User: A binder for this site on the BFN domain-containing protein from Eubacteriales has to cover greasy helices, accommodate nearby charges and satisfy the polar backbone of an exposed strand. Which side chains suit that mix?

The target is MRVVVHEGNLRLRLPIPLRLASLAVNLVPEVAFVKMRESVPEPFRELLTKESFKVIVRDCVSVLRQYKGLEIVHVEAKDGTYVSIRI

The starting minibinder, 94 residues long, is GPNVILSPALKFLFILLTVYNYEKLMGGKKVKLEEISDKELEEIIREIIKIGVPDASPKQVEAFVDLAMHLAHKRPEMKSYFKHFADYLEALAQ

Computed backbone of the complex, before any changes:
Amino acid sequence: MRVVVHEGNLRLRLPIPLRLASLAVNLVPEVAFVKMRESVPEPFRELLTKESFKVIVRDCVSVLRQYKGLEIVHVEAKDGTYVSIRI
Amino acid sequence: GPNVILSPALKFLFILLTVYNYEKLMGGKKVKLEEISDKELEEIIREIIKIGVPDASPKQVEAFVDLAMHLAHKRPEMKSYFKHFADYLEALAQ
């Protein structure tokens, strides 16, 4: 799994073993979750938490292994914030 | 929103997060567990994808179906949540 984060001058690219995917969610900056929440309607914003994301990733790891190269997160914001998570 | 570009996979992840936390959306009210076959569930999930992620490629659609079916297997209450969410999306599309 590959995690790419661009935020201001910060540029991270981290290759992460898929078995650690739920722990790797902690490496995603909170600003990325904030930007993602801004793009959805009000009733759903409270559902988009780092903890909910970890649970789904943990429960789906076995299936995600079948889709190597699939980008599961792609966020581009006007301020230049960029997040990409690829299996 | 208009200020963010979101991939089809991310849109589907938001759908899964919404369905996964459906009880919170209902304010803690119990959702009736419905007897939904795997065939019916797959049809419901494919309809959700058609409405909510119309730009998904065929390979992405199959991945999304596999993810959703897997979650519903691990958490049987999600079958009913998928059905209710499909009804919600259909109502919004009208």
């Amino acid at each position: 799994m590959r995690v790419v984060v661009h935020e201001g001058n910060l540029r991270l690219r981290l290759p992460i073993p898929l078995r650690l995917a739920s722990l790797a969610v902690n490496l995603v900056p909170e600003v990325a979750f904030v930007k993602m929440r801004e793009s959805v309607p009000e009733p759903f914003r409270e559902l988009l938490t780092k903890e909910s994301f970890k649970v789904i990733v943990r429960d789906c790891v076995s299936v995600l292994r079948q889709y190597k190269g699939l980008e599961i997160v792609h966020v581009e914001a006007k301020d230049g914030t960029y997040v990409s998570i690829r299996i | 929103g208009p200020n963010v570009i979101l991939s089809p996979a991310l849109k589907f992840l938001f759908i899964l997060l919404t369905v996964y936390n459906y009880e919170k959306l209902m304010g803690g009210k119990k959702v009736k567990l419905e007897e939904i076959s795997d065939k019916e569930l797959e049809e419901i999930i494919r309809e959700i994808i058609k409405i909510g992620v119309p730009d998904a490629s065929p390979k992405q659609v199959e991945a999304f179906v596999d993810l959703a079916m897997h979650l519903a297997h691990k958490r049987p209450e999600m079958k009913s949540y998928f059905k209710h969410f499909a009804d919600y999306l259909e109502a919004l599309a009208q």

Reply: We can compare each variant with the baseline, the best design so far. All structures and binding effects here are predictions from modelled interfaces, not measurements.

User: The first swap is L10→T in the binder's first helix, where leucine rests against target M36. I say it impairs recognition of the target. True?

Reply: Not true; predicted recognition improves greatly, and this becomes the baseline. T10 trades the M36 contact for a hydrogen bond to the backbone of target H74, while binder L6 settles against target V75. A small polar side chain probably suits this spot beside the target's strand.

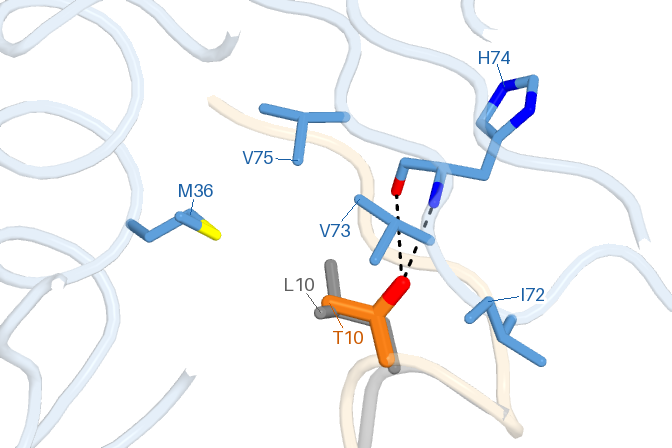
L10→T near target M36 and H74, with the old side chain gray, the new one orange and target residues blue. Each close-up shows one of several predicted models, with close polar atoms joined by dashes; the description keeps to bonds found in a majority of the models.

User: Binder H70 hydrogen-bonds to target S62 and the D59 backbone and touches V63, while binder Y88 lies against target F44. With H70→L and Y88→M, would the binder lose grip?

Reply: Yes, its modelled grip loosens, so the baseline stands. L70 touches target C60 and V63 but forfeits the hydrogen bonds, and M88 keeps F44. Binder R75 also loses its salt bridge to target D59. Those polar losses may be the cost, though neither swap is tested alone.

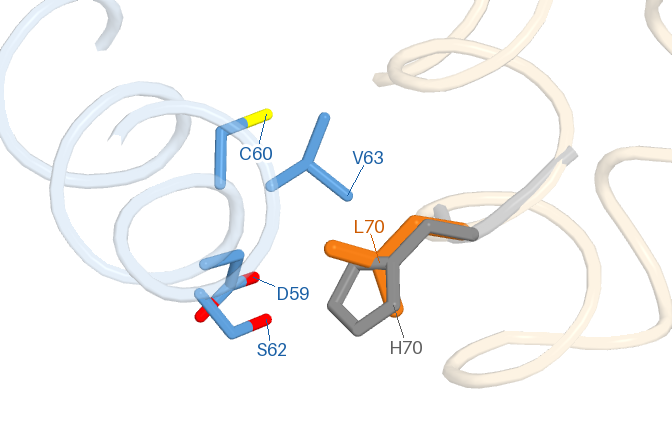
H70→L beside target D59, C60, S62 and V63.

User: Binder L17 sits among target L48, S52, F53 and I56, and binder R75 pairs with target D59, close to R58. Does L17→F with R75→E hurt binding?

Reply: Yes, it hurts predicted binding badly, and both swaps are dropped. F17 keeps the hydrophobic neighbors but loses S52, while E75 puts a negative charge beside D59. Repulsion, an awkwardly large ring or both could be responsible.

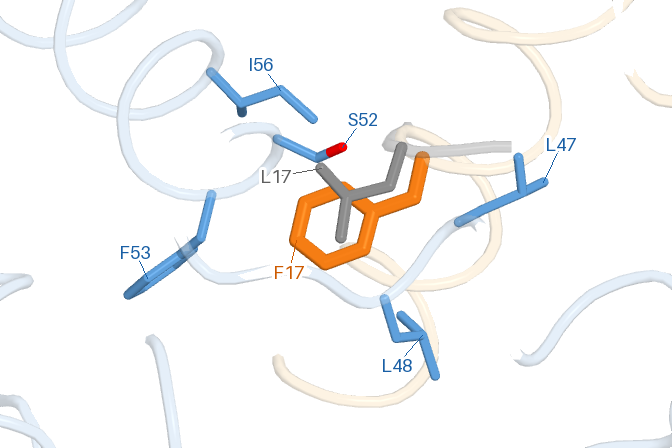
L17→F among target L48, S52, F53 and I56.

User: Binder T10 bonds to the backbone of target H74. What does T10→Y do to affinity?

Reply: It sharply reduces predicted affinity, so T10 stays. Tyrosine reaches target M36, V73 and V75, but the hydrogen bond disappears and binder L6 leaves V75. The ring probably crowds the strand edge.

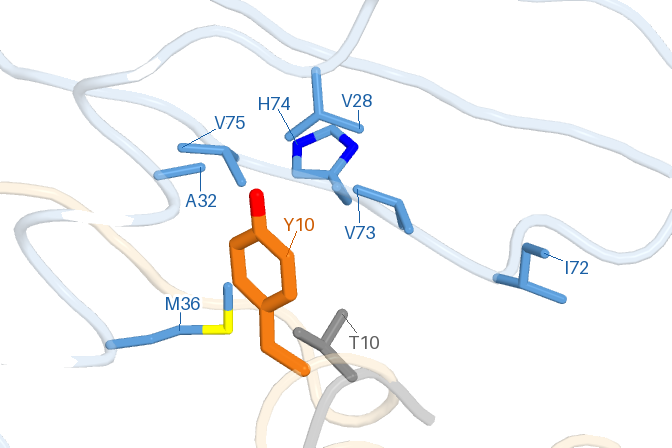
T10→Y near target M36, V73, H74 and V75.

User: Binder F14 contacts target M36, V40 and L48. Is F14→V predicted to improve on the baseline?

Reply: No, it is roughly equal and is not kept. V14 retains only L48, while binder T10 picks up target M36. The aromatic ring appears dispensable.

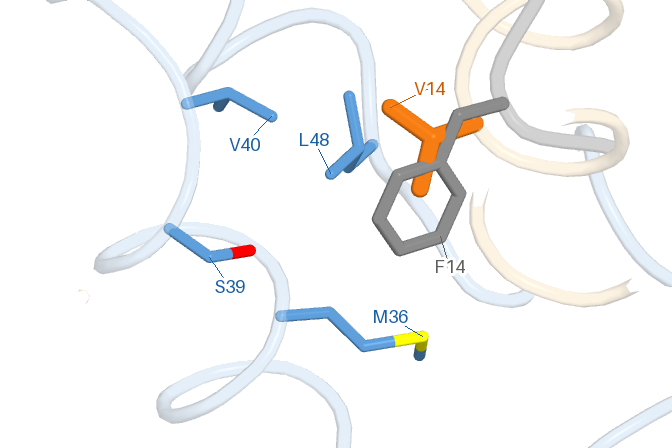
F14→V facing target M36, V40 and L48.

User: F14→M replaces that same ring against target M36, V40 and L48. It would impair recognition: true?

Reply: Not true; computed recognition improves, and M14 joins T10 in the baseline. It touches M36 and L48, and binder V4 gains target A77, although binder H70 loses its bond to target S62. Flexible methionine may fit better than a rigid ring or a short valine, but the contacts alone do not settle it.

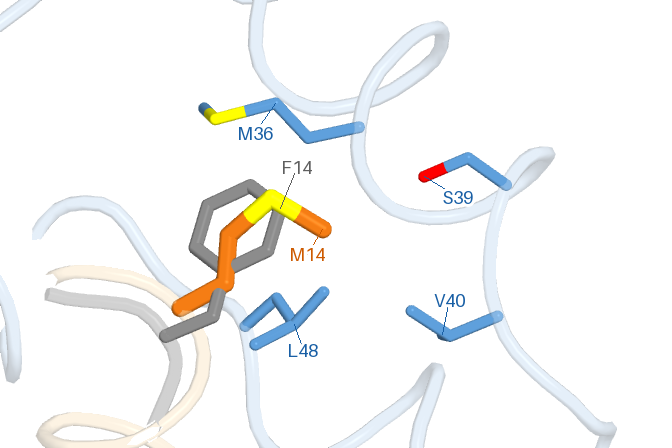
F14→M facing target M36, V40 and L48.

User: Binder L17 meets target L48, S52, F53 and I56, and L67, in the binder's third helix, meets target C60, V63 and L64. Would L17→V with L67→I loosen the grip?

Reply: No, the predicted grip tightens, and both swaps carry forward. Each keeps the same partners. Binder L6 now reaches target M36, M14 reaches target F53, and H70 regains target S62, though binder K74 loses a salt bridge to target D59. The new shapes may let the helices seat better, but neither swap can take the credit alone.

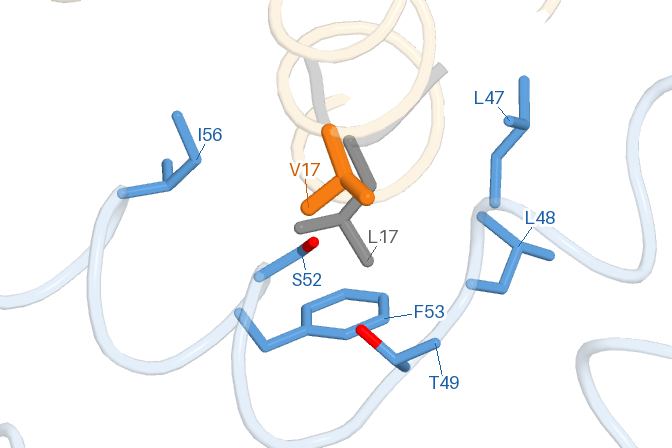
L17→V among target L48, S52, F53 and I56.

User: Binder Y20 leans on target V55 and I56, and binder L25 on target P43, F44 and L47. Does Y20→L with L25→M hurt binding?

Reply: No, predicted binding is essentially unchanged, and the baseline stays. Both replacements keep their neighbors, which suggests that other hydrophobic shapes can cover these patches.

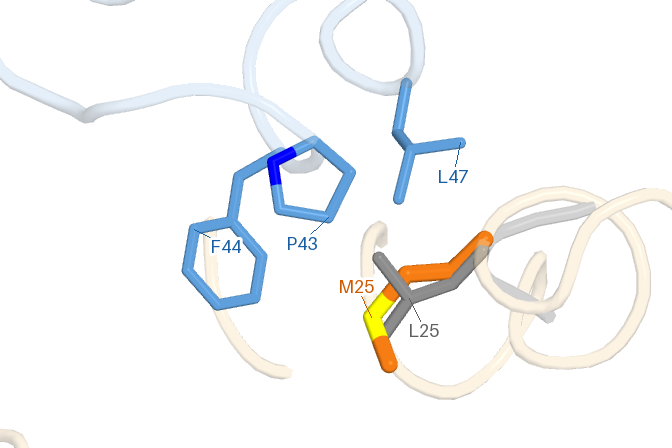
L25→M against target P43, F44 and L47.

User: Binder V17 touches target L48, S52, F53 and I56, while binder N21 touches target L47 and hydrogen-bonds to S52. What do V17→E and N21→R together do to affinity?

Reply: They leave expected affinity about where it is, and neither is kept. E17 loses I56 but hydrogen-bonds to target S52 and the backbones of T49 and F53. R21 bonds to the backbone of target L47. These bonds may offset the cost of bringing a charge into a greasy patch.

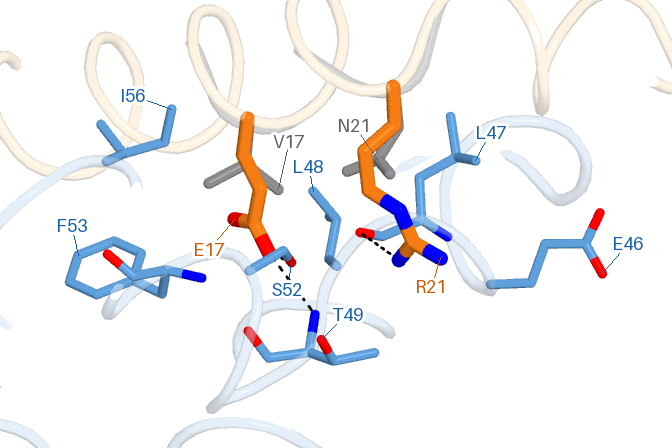
V17→E and N21→R near target L47, T49, S52 and F53.

User: Binder A9 rests on target I72. Is A9→G a predicted improvement?

Reply: No, it comes out about level, so A9 remains. Glycine only grazes target E71 and I72, but binder S7 and T10 gain hydrogen bonds to the target strand's backbone, perhaps making up for the missing methyl group.

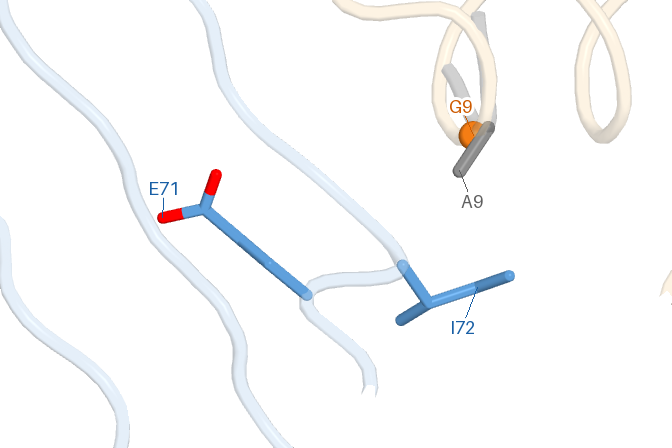
A9→G beside target E71 and I72.

User: This step takes Y20→L alone, removing the ring that lies on target V55 and I56. Recognition would suffer: true?

Reply: Not true; modelled recognition stays steady, and the baseline keeps Y20. Leucine covers the same pair, so tyrosine's ring and hydroxyl seem to add little.

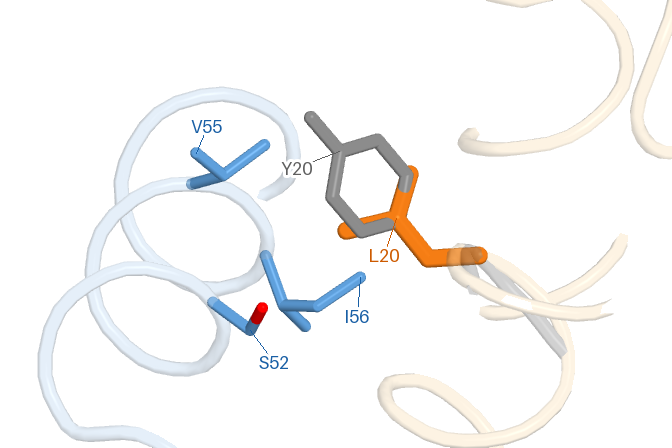
Y20→L near target S52, V55 and I56.

User: Binder D66 touches target Y67 and hydrogen-bonds to it. Would a D66→V variant lose grip?

Reply: No, its predicted grip stays about the same, and D66 is retained. Valine still touches the tyrosine, and binder I67 now does too. Nonpolar contact may compensate for the lost bond.

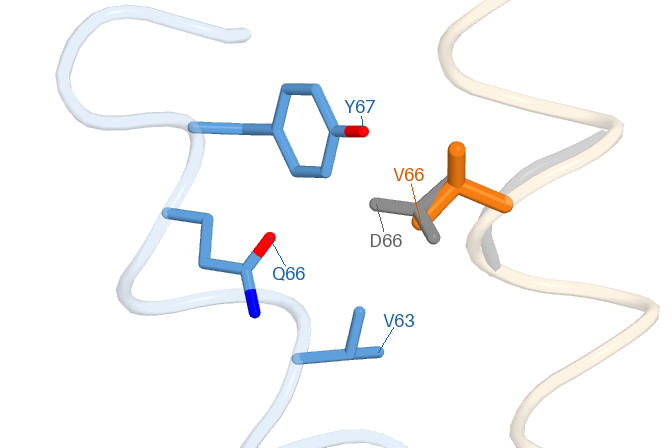
D66→V beside target V63, Q66 and Y67.

User: Does Y20→K, putting a charge where the binder's tyrosine meets target V55 and I56, hurt binding?

Reply: No, computed binding hardly moves, and the swap is set aside. K20 holds only I56, while binder K24 gains contact with target E46. With leucine and lysine both tolerated, position 20 looks permissive.

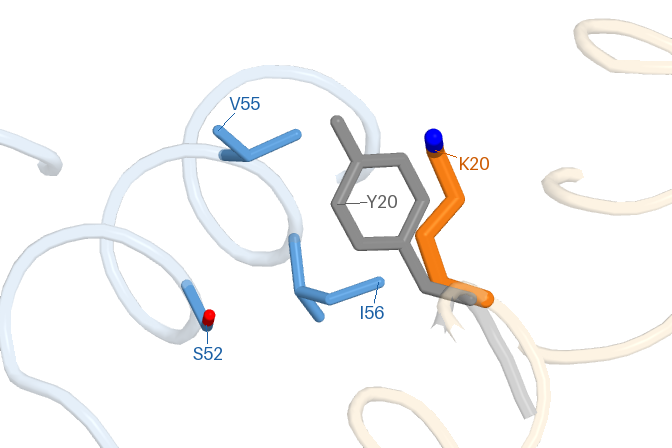
Y20→K near target S52, V55 and I56.

User: L6, on the binder's strand, nestles against target M36 and V75. What does L6→G do to affinity?

Reply: It reduces predicted affinity, so L6 stays. G6 makes a backbone hydrogen bond with target H74, but the backbone pairings of binder N3, I5 and S7 with target K78, E76 and H74 are lost. Leucine likely holds the strand in register, and the new bonds nearby apparently cannot replace that arrangement.

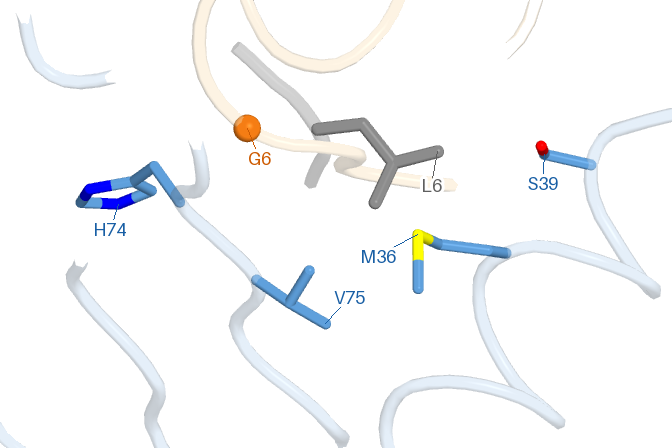
L6→G near target M36, H74 and V75.

User: Binder K24 lies along target L47. Is K24→L expected to beat the baseline?

Reply: No, the two are roughly equal, and K24 remains. Leucine touches L47 too, and binder N21 gains a bond to that residue's backbone. Lysine's carbon chain probably already supplies the useful contact.

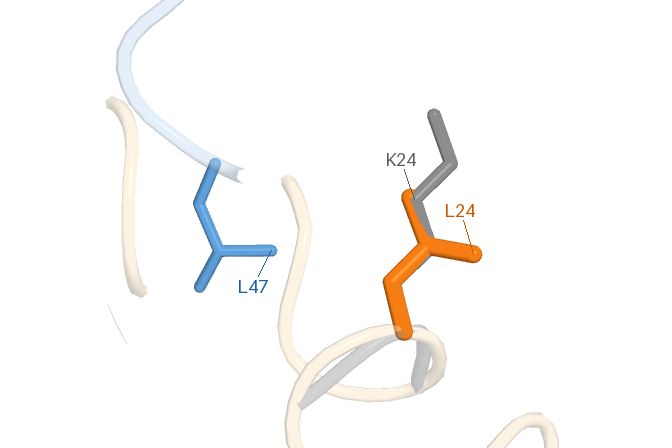
K24→L against target L47.

User: Binder T18 touches target F44. My claim is that T18→I impairs recognition. True?

Reply: Not true; predicted recognition holds steady, with no change of baseline. Isoleucine keeps F44 and adds target L48, but the extra contact seems to bring little.

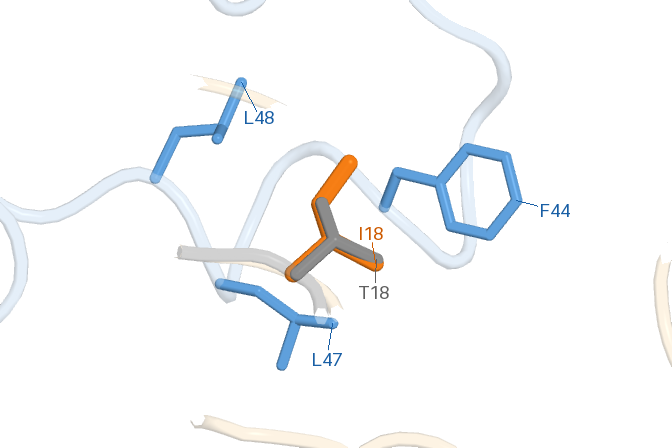
T18→I beside target F44, L47 and L48.

User: Binder A63 sits against target Y67. Would A63→L cost any grip?

Reply: No, the modelled grip is much the same, and A63 stays. Leucine also reaches target L70, while binder D66 stops pressing against target Y67, so gain and loss may cancel.

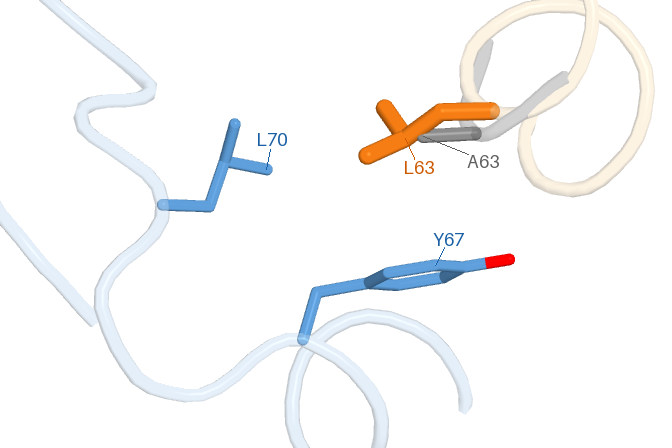
A63→L near target Y67 and L70.

User: Does T18→L, again replacing the threonine against target F44, hurt binding?

Reply: No, expected binding is essentially unchanged, so T18 is kept. Leucine spans target F44, L47 and L48. As with isoleucine, the position seems to have room for more hydrophobic bulk without rewarding it.

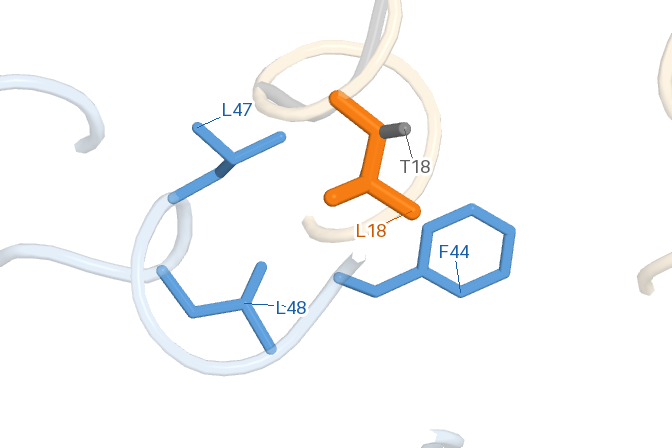
T18→L beside target F44, L47 and L48.

User: Binder T10 still bonds to the backbone of target H74, now with M14, V17 and I67 present in the binder. Is T10→Y predicted to improve on this baseline?

Reply: No, it is a large step backward, and T10 stays. Tyrosine touches target M36 but loses the hydrogen bond. Binder L6 comes off target M36 and V75, and binder L13 off target I72. Again, bulk here appears to disrupt the neighboring contacts.

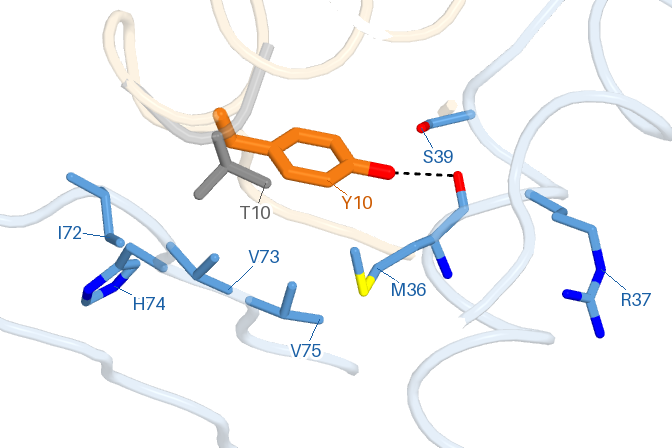
T10→Y near target M36, I72, H74 and V75.

User: Which design ranks best overall?

Reply: The one carrying L10→T, F14→M, L17→V and L67→I. It is predicted to bind far better than the start, and its interface is modelled with confidence.

Its sequence is GPNVILSPATKFLMILVTVYNYEKLMGGKKVKLEEISDKELEEIIREIIKIGVPDASPKQVEAFVDIAMHLAHKRPEMKSYFKHFADYLEALAQ

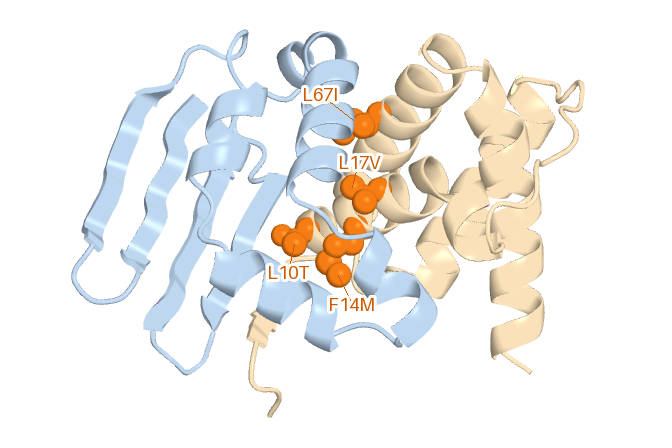
The final complex, with the target pale blue, the binder pale orange and side chains that differ from the start as orange spheres.

User: What does this target want from a binder?

Reply: The predictions favor a binder strand paired with the target's backbone from H74 to K78, anchored by a hydrophobic side chain such as L6 against target M36 and V75. Beside it, binder position 10 shows the clearest preference: small, hydrogen-bonding threonine ranks far above leucine or tyrosine.

Over the target's helices, they favor methionine at binder position 14 and the beta-branched pair V17 and I67, facing the patches around target F53 and V63. They also favor keeping binder H70 and R75 as polar partners for target D59, though that evidence comes from paired swaps.

Binder positions 9, 18, 20, 24, 63 and 66 tolerate the swaps tried, but added hydrophobicity brings no clear predicted gain. The things to avoid are bulk at 10, glycine at 6, and the combinations H70→L with Y88→M and L17→F with R75→E.